Designing a nanobody against a Bacillales HEPN domain-containing protein

The chemical problem at this site is a helical surface where aliphatic side chains lie among glutamates, lysines and amides. A binder has to shield the greasy parts from water without stranding the polar groups beside them.

The target is a HEPN domain-containing protein from Bacillales, possibly one domain of it: MKYEAKDIYNTANSFLAASNALNQKLSETNDVGTYIAPIITNAAFSIELYLKCIYLIENKKPAPNIHQLDKLYKGLSDESKAVIEVIYNVLIIQSGTDMAMKEKVPETNLDLDSVLKGMSSAFINWRYSFEKRFTGFAGSGPLINALKSRIKILEPGWEH

The starting nanobody is: QVQLQESGGGLVQAGGSLRLSCAASGRTFSILATGWFRQAPGKEREFVAAVIFLNGKTYNADSVKGRFTISRDNAKNTVSLQMNSLKPEDTAVYYCAAIGDDDDYTFTLDYWGQGTQVTVSS

Folding the sequences together gives this model.
């Protein structure tokens, strides 16, 4: 049980690292068509694993075997949801992401629920428009950092 | 570096009220949000309330919604927690904590006060 949550955390970190490496390659080549889908997919899976990690730590049992990030988030404790939402909103404001995205896509919605839903469609749900998937990805950095921050609070002894 | 100091704890009867204060000193311009946590004997620390400085938005744990109000006093550089309709279950050490703009961009709750005891008697 204990080592399983840390294994999930380490795996989430690995998929985040893969997403970041691909994002660096996109930055170097400007080849959106090659890189954007795996960047978003690896980021979405890392978020899924961070959510499942928090669930396992708090409930001492595995999270539901689902991919809907908003559903996984809703299954967390009230304390986890409050802490994650506060940190996320601090980070989305401080990064300037909301302002930058609204310049390019004026109808941008970076509310936490919207980002969770947008990222949920990364591999299994094609009904979201490209705009919603891209917008969800824009909020993924702040979301990942909020999730990692909650895990650090829950498990300060892990390497972070 | 930021230092936080809680005050205002004490003994109060059930149904009563208490106001906690968190005074910040040091590099207070780097603080982005301040919150309250509590820890009862033998239990894990739990979130109570928080306020984001930039937009003033507040958050409360479900267990304290409608009873506790967090607010910021800009004139005194303090954050307060007004606790009404107190219950014995609210008995705990209350810690204020702050999120700062740290150099690794992992915005953890790195700044904590020493804690103030709140005891609610029947």
């Amino acid at each position: 049980m204990k080592y399983e949550a840390k294994d999930i955390y380490n795996t989430a970190n690995s998929f985040l690292a893969a997403s970041n490496a691909l994002n660096q390659k996109l930055s170097e080549t400007n080849d959106v068509g090659t890189y954007i889908a795996p960047i978003i997919t690896n980021a979405a899976f890392s978020i899924e694993l961070y959510l499942k990690c928090i669930y396992l730590i708090e409930n001492k049992k595995p999270a539901p075997n689902i991919h809907q990030l908003d559903k996984l988030y809703k299954g967390l404790s009230d304390e986890s949801k409050a802490v994650i939402e506060v940190i996320y909103n601090v980070l989305i404001i401080q990064s300037g992401t909301d302002m930058a995205m609204k310049e390019k896509v004026p109808e941008t919605n970076l509310d936490l629920d919207s980002v969770l839903k947008g990222m949920s469609s990364a591999f299994i749900n094609w009904r979201y428009s490209f705009e919603k998937r891209f917008t969800g990805f824009a909020g993924s950095g702040p979301l990942i950092n909020a999730l990692k921050s909650r895990i650090k609070i829950l498990e300060p002894g892990w390497e972070h | 570096q930021v230092q936080l100091q809680e005050s205002g704890g004490g003994l109060v009867q059930a149904g009563g009220s208490l106001r906690l204060s968190c005074a910040a000193s040091g590099r207070t311009f780097s603080i982005l949000a301040t919150g309250w946590f509590r820890q009862a004997p033998g239990k894990e620390r739990e979130f109570v309330a928080a306020v984001i400085f930039l937009n003033g938005k507040t958050y409360n744990a479900d267990s304290v919604k409608g009873r506790f109000t967090i607010s910021r006093d800009n004139a005194k550089n303090t954050v307060s927690l007004q606790m009404n309709s107190l219950k014995p279950e609210d008995t705990a050490v209350y810690y204020c904590a702050a999120i700062g703009d740290d150099d690794d961009y992992t915005f953890t709750l790195d700044y904590w006060g020493q804690g103030t005891q709140v005891t609610v008697s029947s």

All structures and binding outcomes here come from computed predictions, and none is measured. Numbering runs sequentially along each chain, with no antibody scheme. Target residues are labelled as such, and the rest are the binder's. The parent sequence always means the best design so far.

1. N55H changes a CDR2 asparagine that grazes target I93. The predicted interface is less stable, so N55 stays. The variant cannot be placed reliably, perhaps because the larger ring fits poorly at this edge.

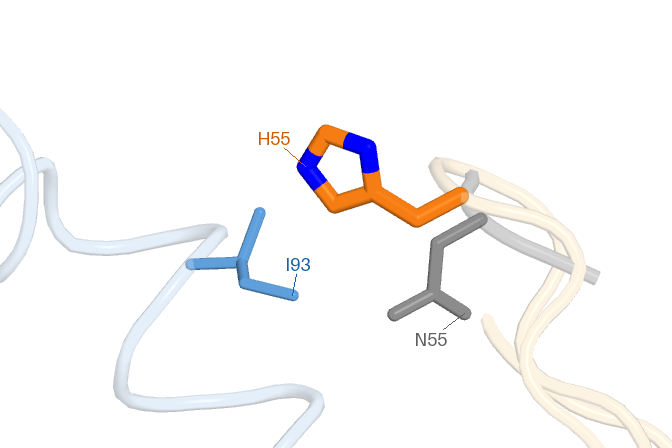
N55H beside target I93, with the old side chain gray, the new one orange and target residues blue. Here and below, any dashes link polar atoms that lie close in one sampled model; the text goes by what most predictions agree on, which may be fewer bonds.

2. I99L alters a CDR3 residue resting on target I87. Binding is expected to stay level with the parent sequence, which is retained. Leucine still meets target I87, suggesting either isomer can cover it, although F47 leaves target E79 and F107 loses its backbone hydrogen bond to target S149.

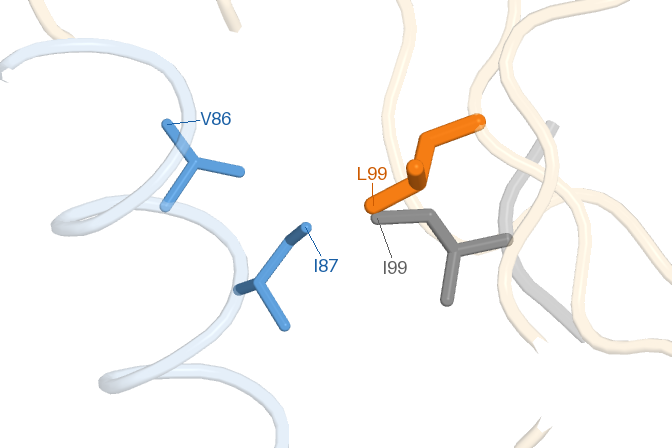
I99L with target V86 and I87.

3. N55T returns to CDR2's light contact with target I93. The prediction is no gain, no loss, and N55 remains. Threonine is just as peripheral. Elsewhere I99 reaches target V90 and D110 forms a salt bridge with target K152, without evident net benefit.

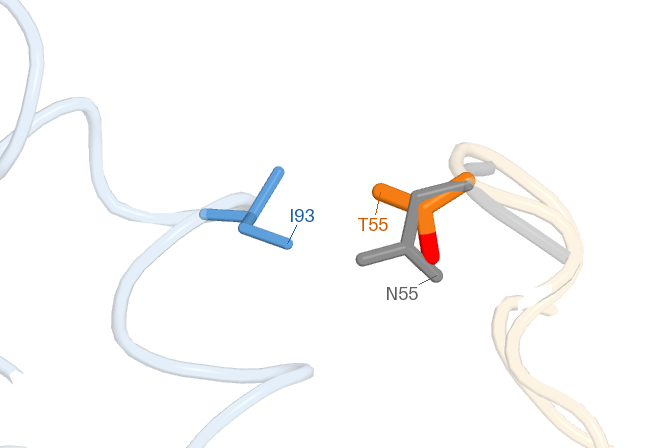
N55T beside target I93.

4. A50V and T108L change a CDR2 alanine against target V86 and a CDR3 threonine against target K152. With both, the binder is predicted to grip worse, and neither is kept. No dependable complex emerges. Either larger side chain might crowd its neighbours, but their effects cannot be separated.

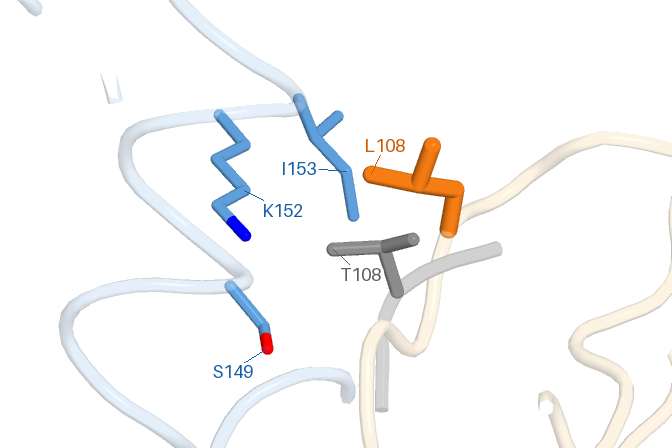
T108L with target S149, K152 and I153.

5. I99S puts serine where CDR3 covers target I87. The modelled interface is less stable, so I99 stays. The binding geometry is uncertain, but since leucine is tolerated, this position probably needs nonpolar bulk that a small hydroxyl side chain cannot supply.

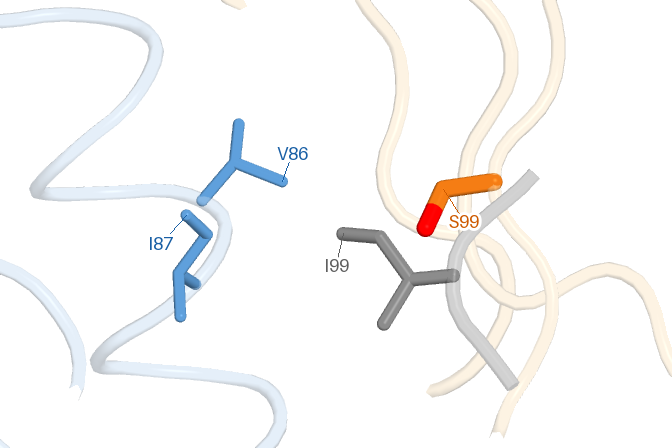
I99S with target V86 and I87.

6. Y105F removes the hydroxyl from a CDR3 tyrosine that skims target Q94 and N145. Binding is expected to decrease, leaving the parent sequence unchanged. The variant has no trustworthy placement, and such faint original contacts do not explain the loss.

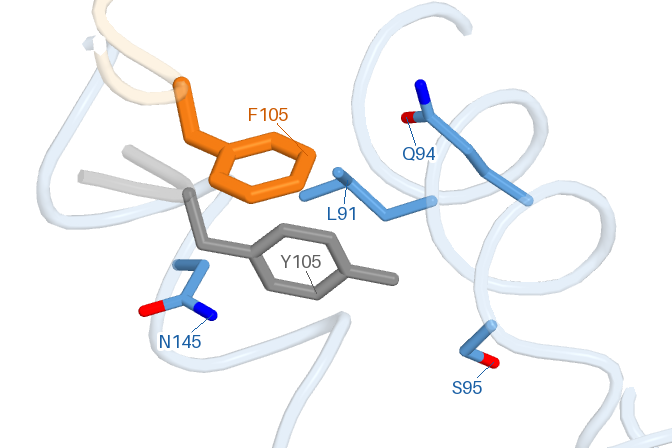
Y105F with target L91, Q94, S95 and N145.

7. D110Y replaces a CDR3 aspartate just within reach of target K152. This one is a drop, with weaker predicted binding. Its contacts are unresolved, but losing a negative charge near lysine could be the cost.

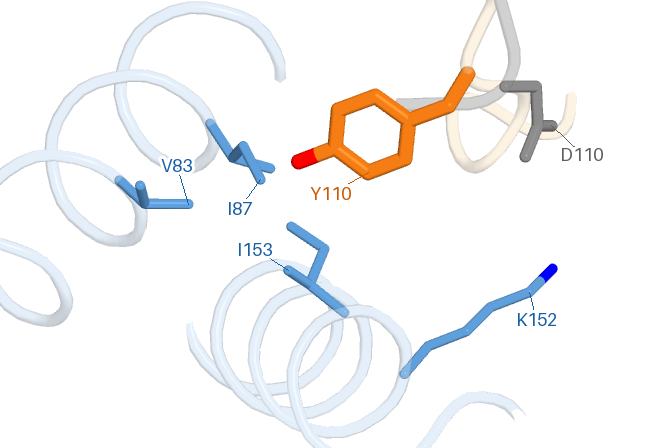
D110Y overlaid on the parent's pose, with target V83, I87, K152 and I153.

8. D110G removes that same side chain near target K152 altogether. The modelled grip is worse, so D110 stays. Again there is no reliable complex. Losses with both a large and a tiny replacement suggest that the carboxylate matters more than size.

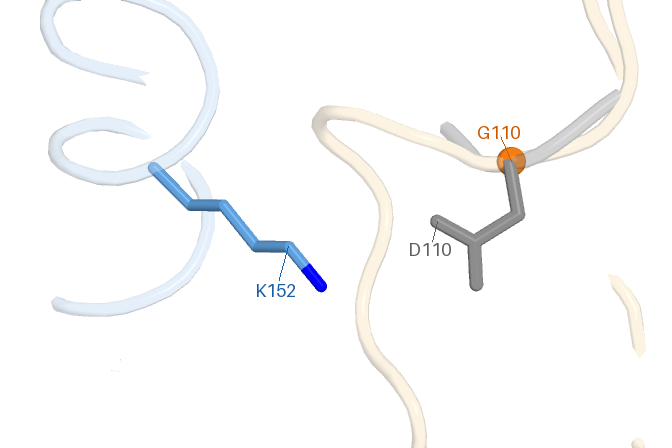
D110G overlaid on the parent's pose, with target K152.

9. T106I changes a CDR3 threonine that only brushes target S149. The predicted interface is more stable, and this becomes the parent sequence. I106 lies against target N145, K148, S149 and K152, while F107 gains contact with target V90. Isoleucine keeps threonine's branching and adds hydrocarbon, which likely suits the long nonpolar stems of those lysines.

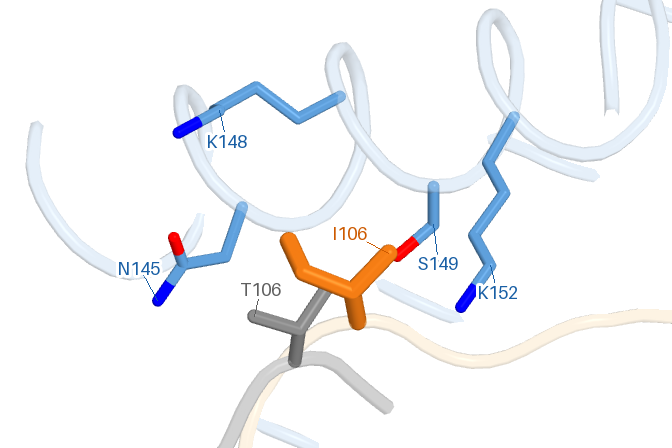
T106I with target N145, K148, S149 and K152.

10. A50S and L109F alter a CDR2 alanine now only grazing target V86 and a CDR3 leucine against target I153. Binding is expected to fall sharply, and both are discarded. Without a credible bound structure, either a poorly solvated hydroxyl or an oversized ring could be responsible.

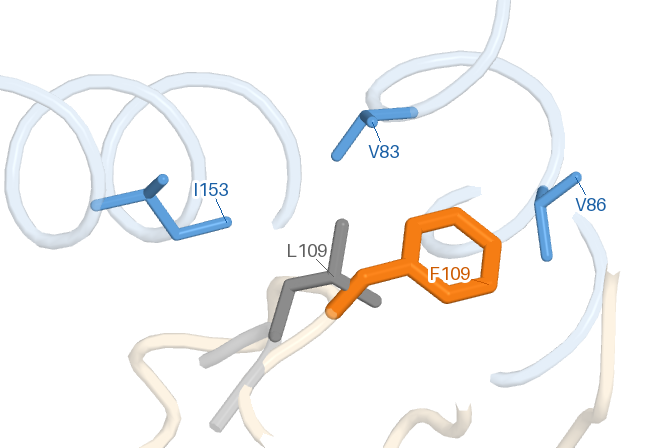
L109F overlaid on the parent's pose, with target V83, V86 and I153.

11. Y59F comes with F107S. In CDR2, Y59 lies on target E85 and V86 and hydrogen bonds to target N89. In CDR3, F107 covers target I87, V90 and L91, with a backbone hydrogen bond to target S149. The pair is a drop, predicted to bind worse. No clear docking arrangement results, and losing either the tyrosine hydroxyl or the hydrophobic cover at 107 might account for it.

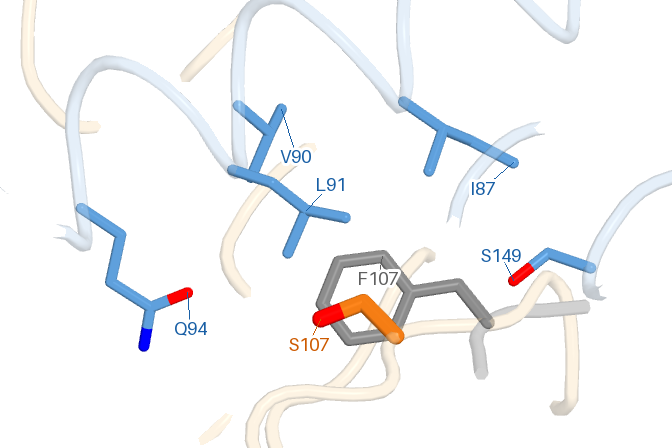
F107S with target I87, V90, L91, Q94 and S149.

12. Y59A and F107L replace the same rings, the first beside target E85, V86 and N89, the second over target I87, V90 and L91. The binder is predicted to grip far worse, so the parent sequence stands. New contacts cannot be assigned. Alanine may leave a gap, though this pair does not isolate its effect.

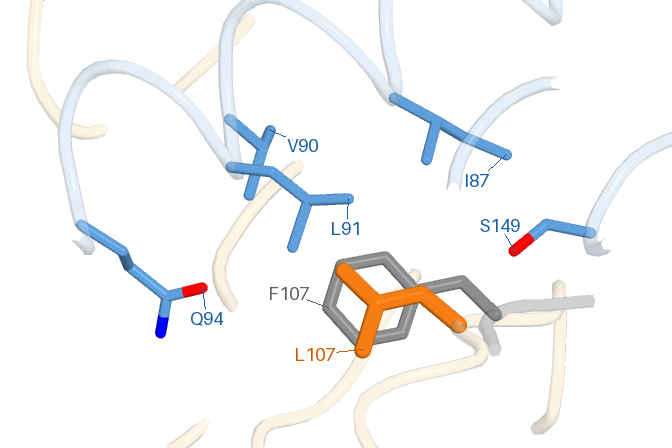
F107L with target I87, V90, L91, Q94 and S149.

13. Y105P changes the CDR3 tyrosine, now in marginal contact with target L91, N145 and S149. The computed interface is more stable, and P105 joins I106 in the parent sequence. Proline makes no persistent target contact here. It may favor a useful loop shape by restricting the backbone, which phenylalanine would not do.

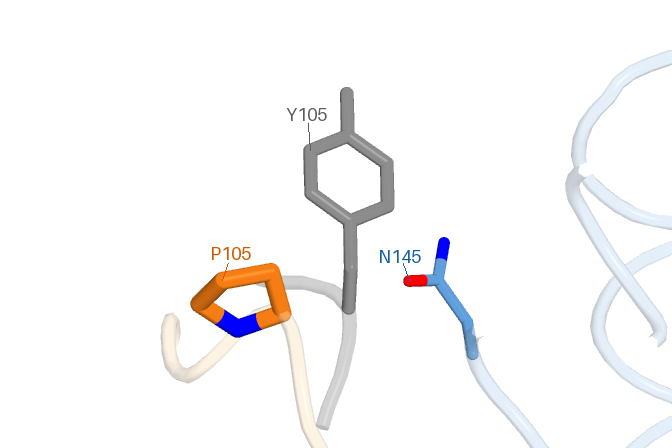
Y105P beside target N145.

14. I52T and I106M replace a CDR2 isoleucine on target N89 and V90 and the CDR3 isoleucine among target N145, K148, S149 and K152. Binding is expected to decrease greatly, so both isoleucines stay. The complex is poorly defined. Threonine offers less nonpolar surface and methionine is more flexible, and either could loosen the fit.

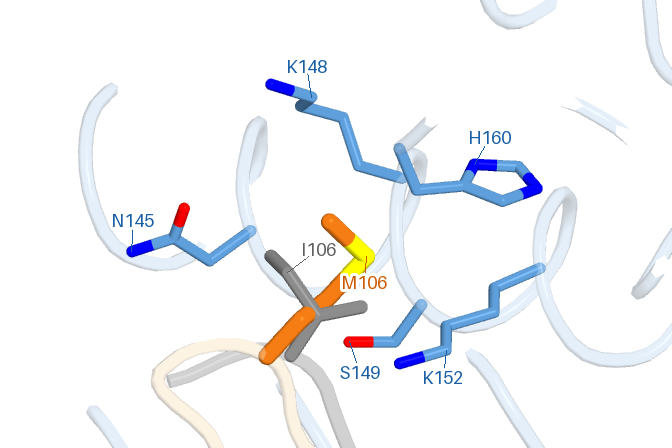
I106M with target N145, K148, S149, K152 and H160.

15. L109Y acts alone on the CDR3 leucine touching target I153. It is a drop, with far weaker predicted binding. No convincing placement is found. Together with the variant containing L109F, this suggests too little room for an aromatic ring.

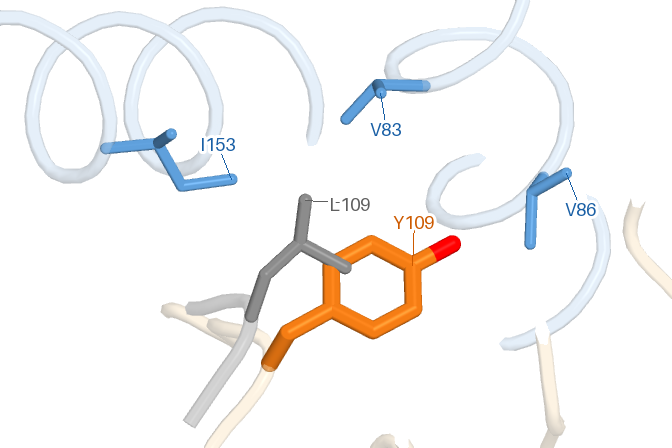
L109Y with target V83, V86 and I153.

16. D104R reverses a CDR3 charge at the fringe of target K152. The predicted grip is far worse, and D104 stays. Arginine finds no lasting partner on the target, and I52 loses contact with target N89. Repulsion from the lysine or a shifted loop could explain this.

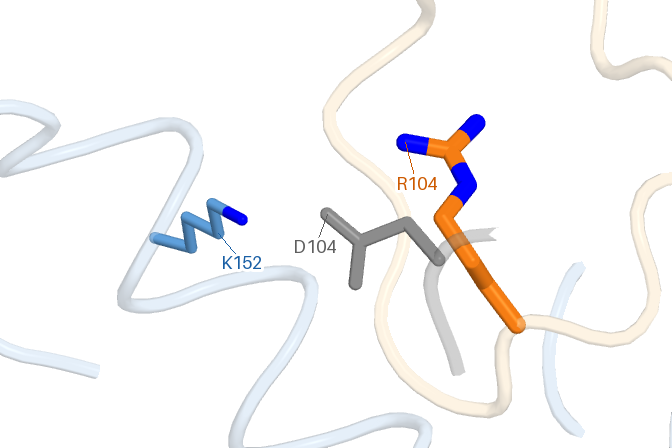
D104R beside target K152.

17. Y59K and F107L revisit the CDR2 tyrosine at target E85, V86 and N89 and the CDR3 phenylalanine over target I87, V90 and L91. The modelled interface is more stable, and both are carried forward. K59 still lies along target E85 and V86, trading the hydrogen bond to target N89 for a salt bridge with target E85. L107 loses target V90 but keeps target I87 and L91 and the backbone bond to target S149, while L32 in CDR1 gains contact with target Q94. The contrast with variant 12 points toward the salt bridge, but that variant also lacks P105, so neither mutation earns sole credit.

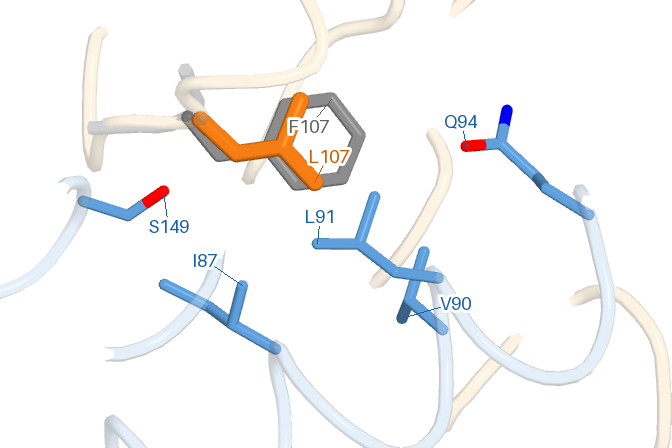
F107L with target I87, V90, L91, Q94 and S149.

The best design is variant 17, carrying Y59K, Y105P, T106I and F107L. It has a confidently modelled interface and is predicted to bind far better than the start.

Its sequence is: QVQLQESGGGLVQAGGSLRLSCAASGRTFSILATGWFRQAPGKEREFVAAVIFLNGKTKNADSVKGRFTISRDNAKNTVSLQMNSLKPEDTAVYYCAAIGDDDDPILTLDYWGQGTQVTVSS

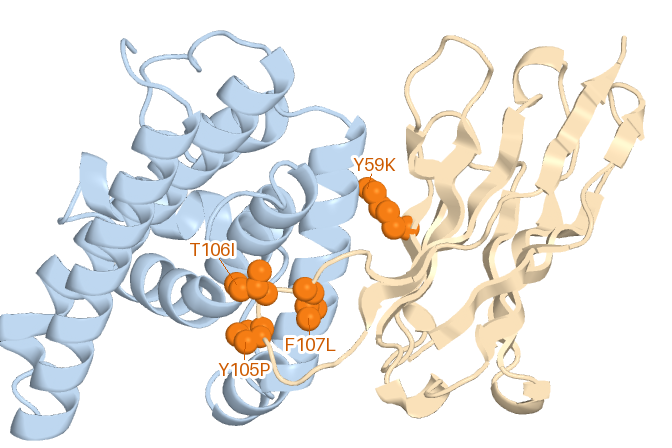
The final complex, with the target pale blue, the binder pale orange and side chains that differ from the start as orange spheres.

The predictions favor aliphatic cover for this target's hydrophobic residues: A50 on target V86, I52 and L32 on target V90, L54 on target I93, I99 and L107 around target I87, and L109 on target I153. They also favor isoleucine at 106, against target K148 and K152, preceded by a proline that probably shapes the loop and touches target N145 in the final model.

Around that core, they favor complementary charges: lysine at 59 and framework R45 form salt bridges with target E85 and E79 respectively, and the aspartates at 104 and 110 seem worth keeping near target K152. They argue against serine at 99, an aromatic ring at 109, histidine at 55, phenylalanine at 105 and a positive charge at 104.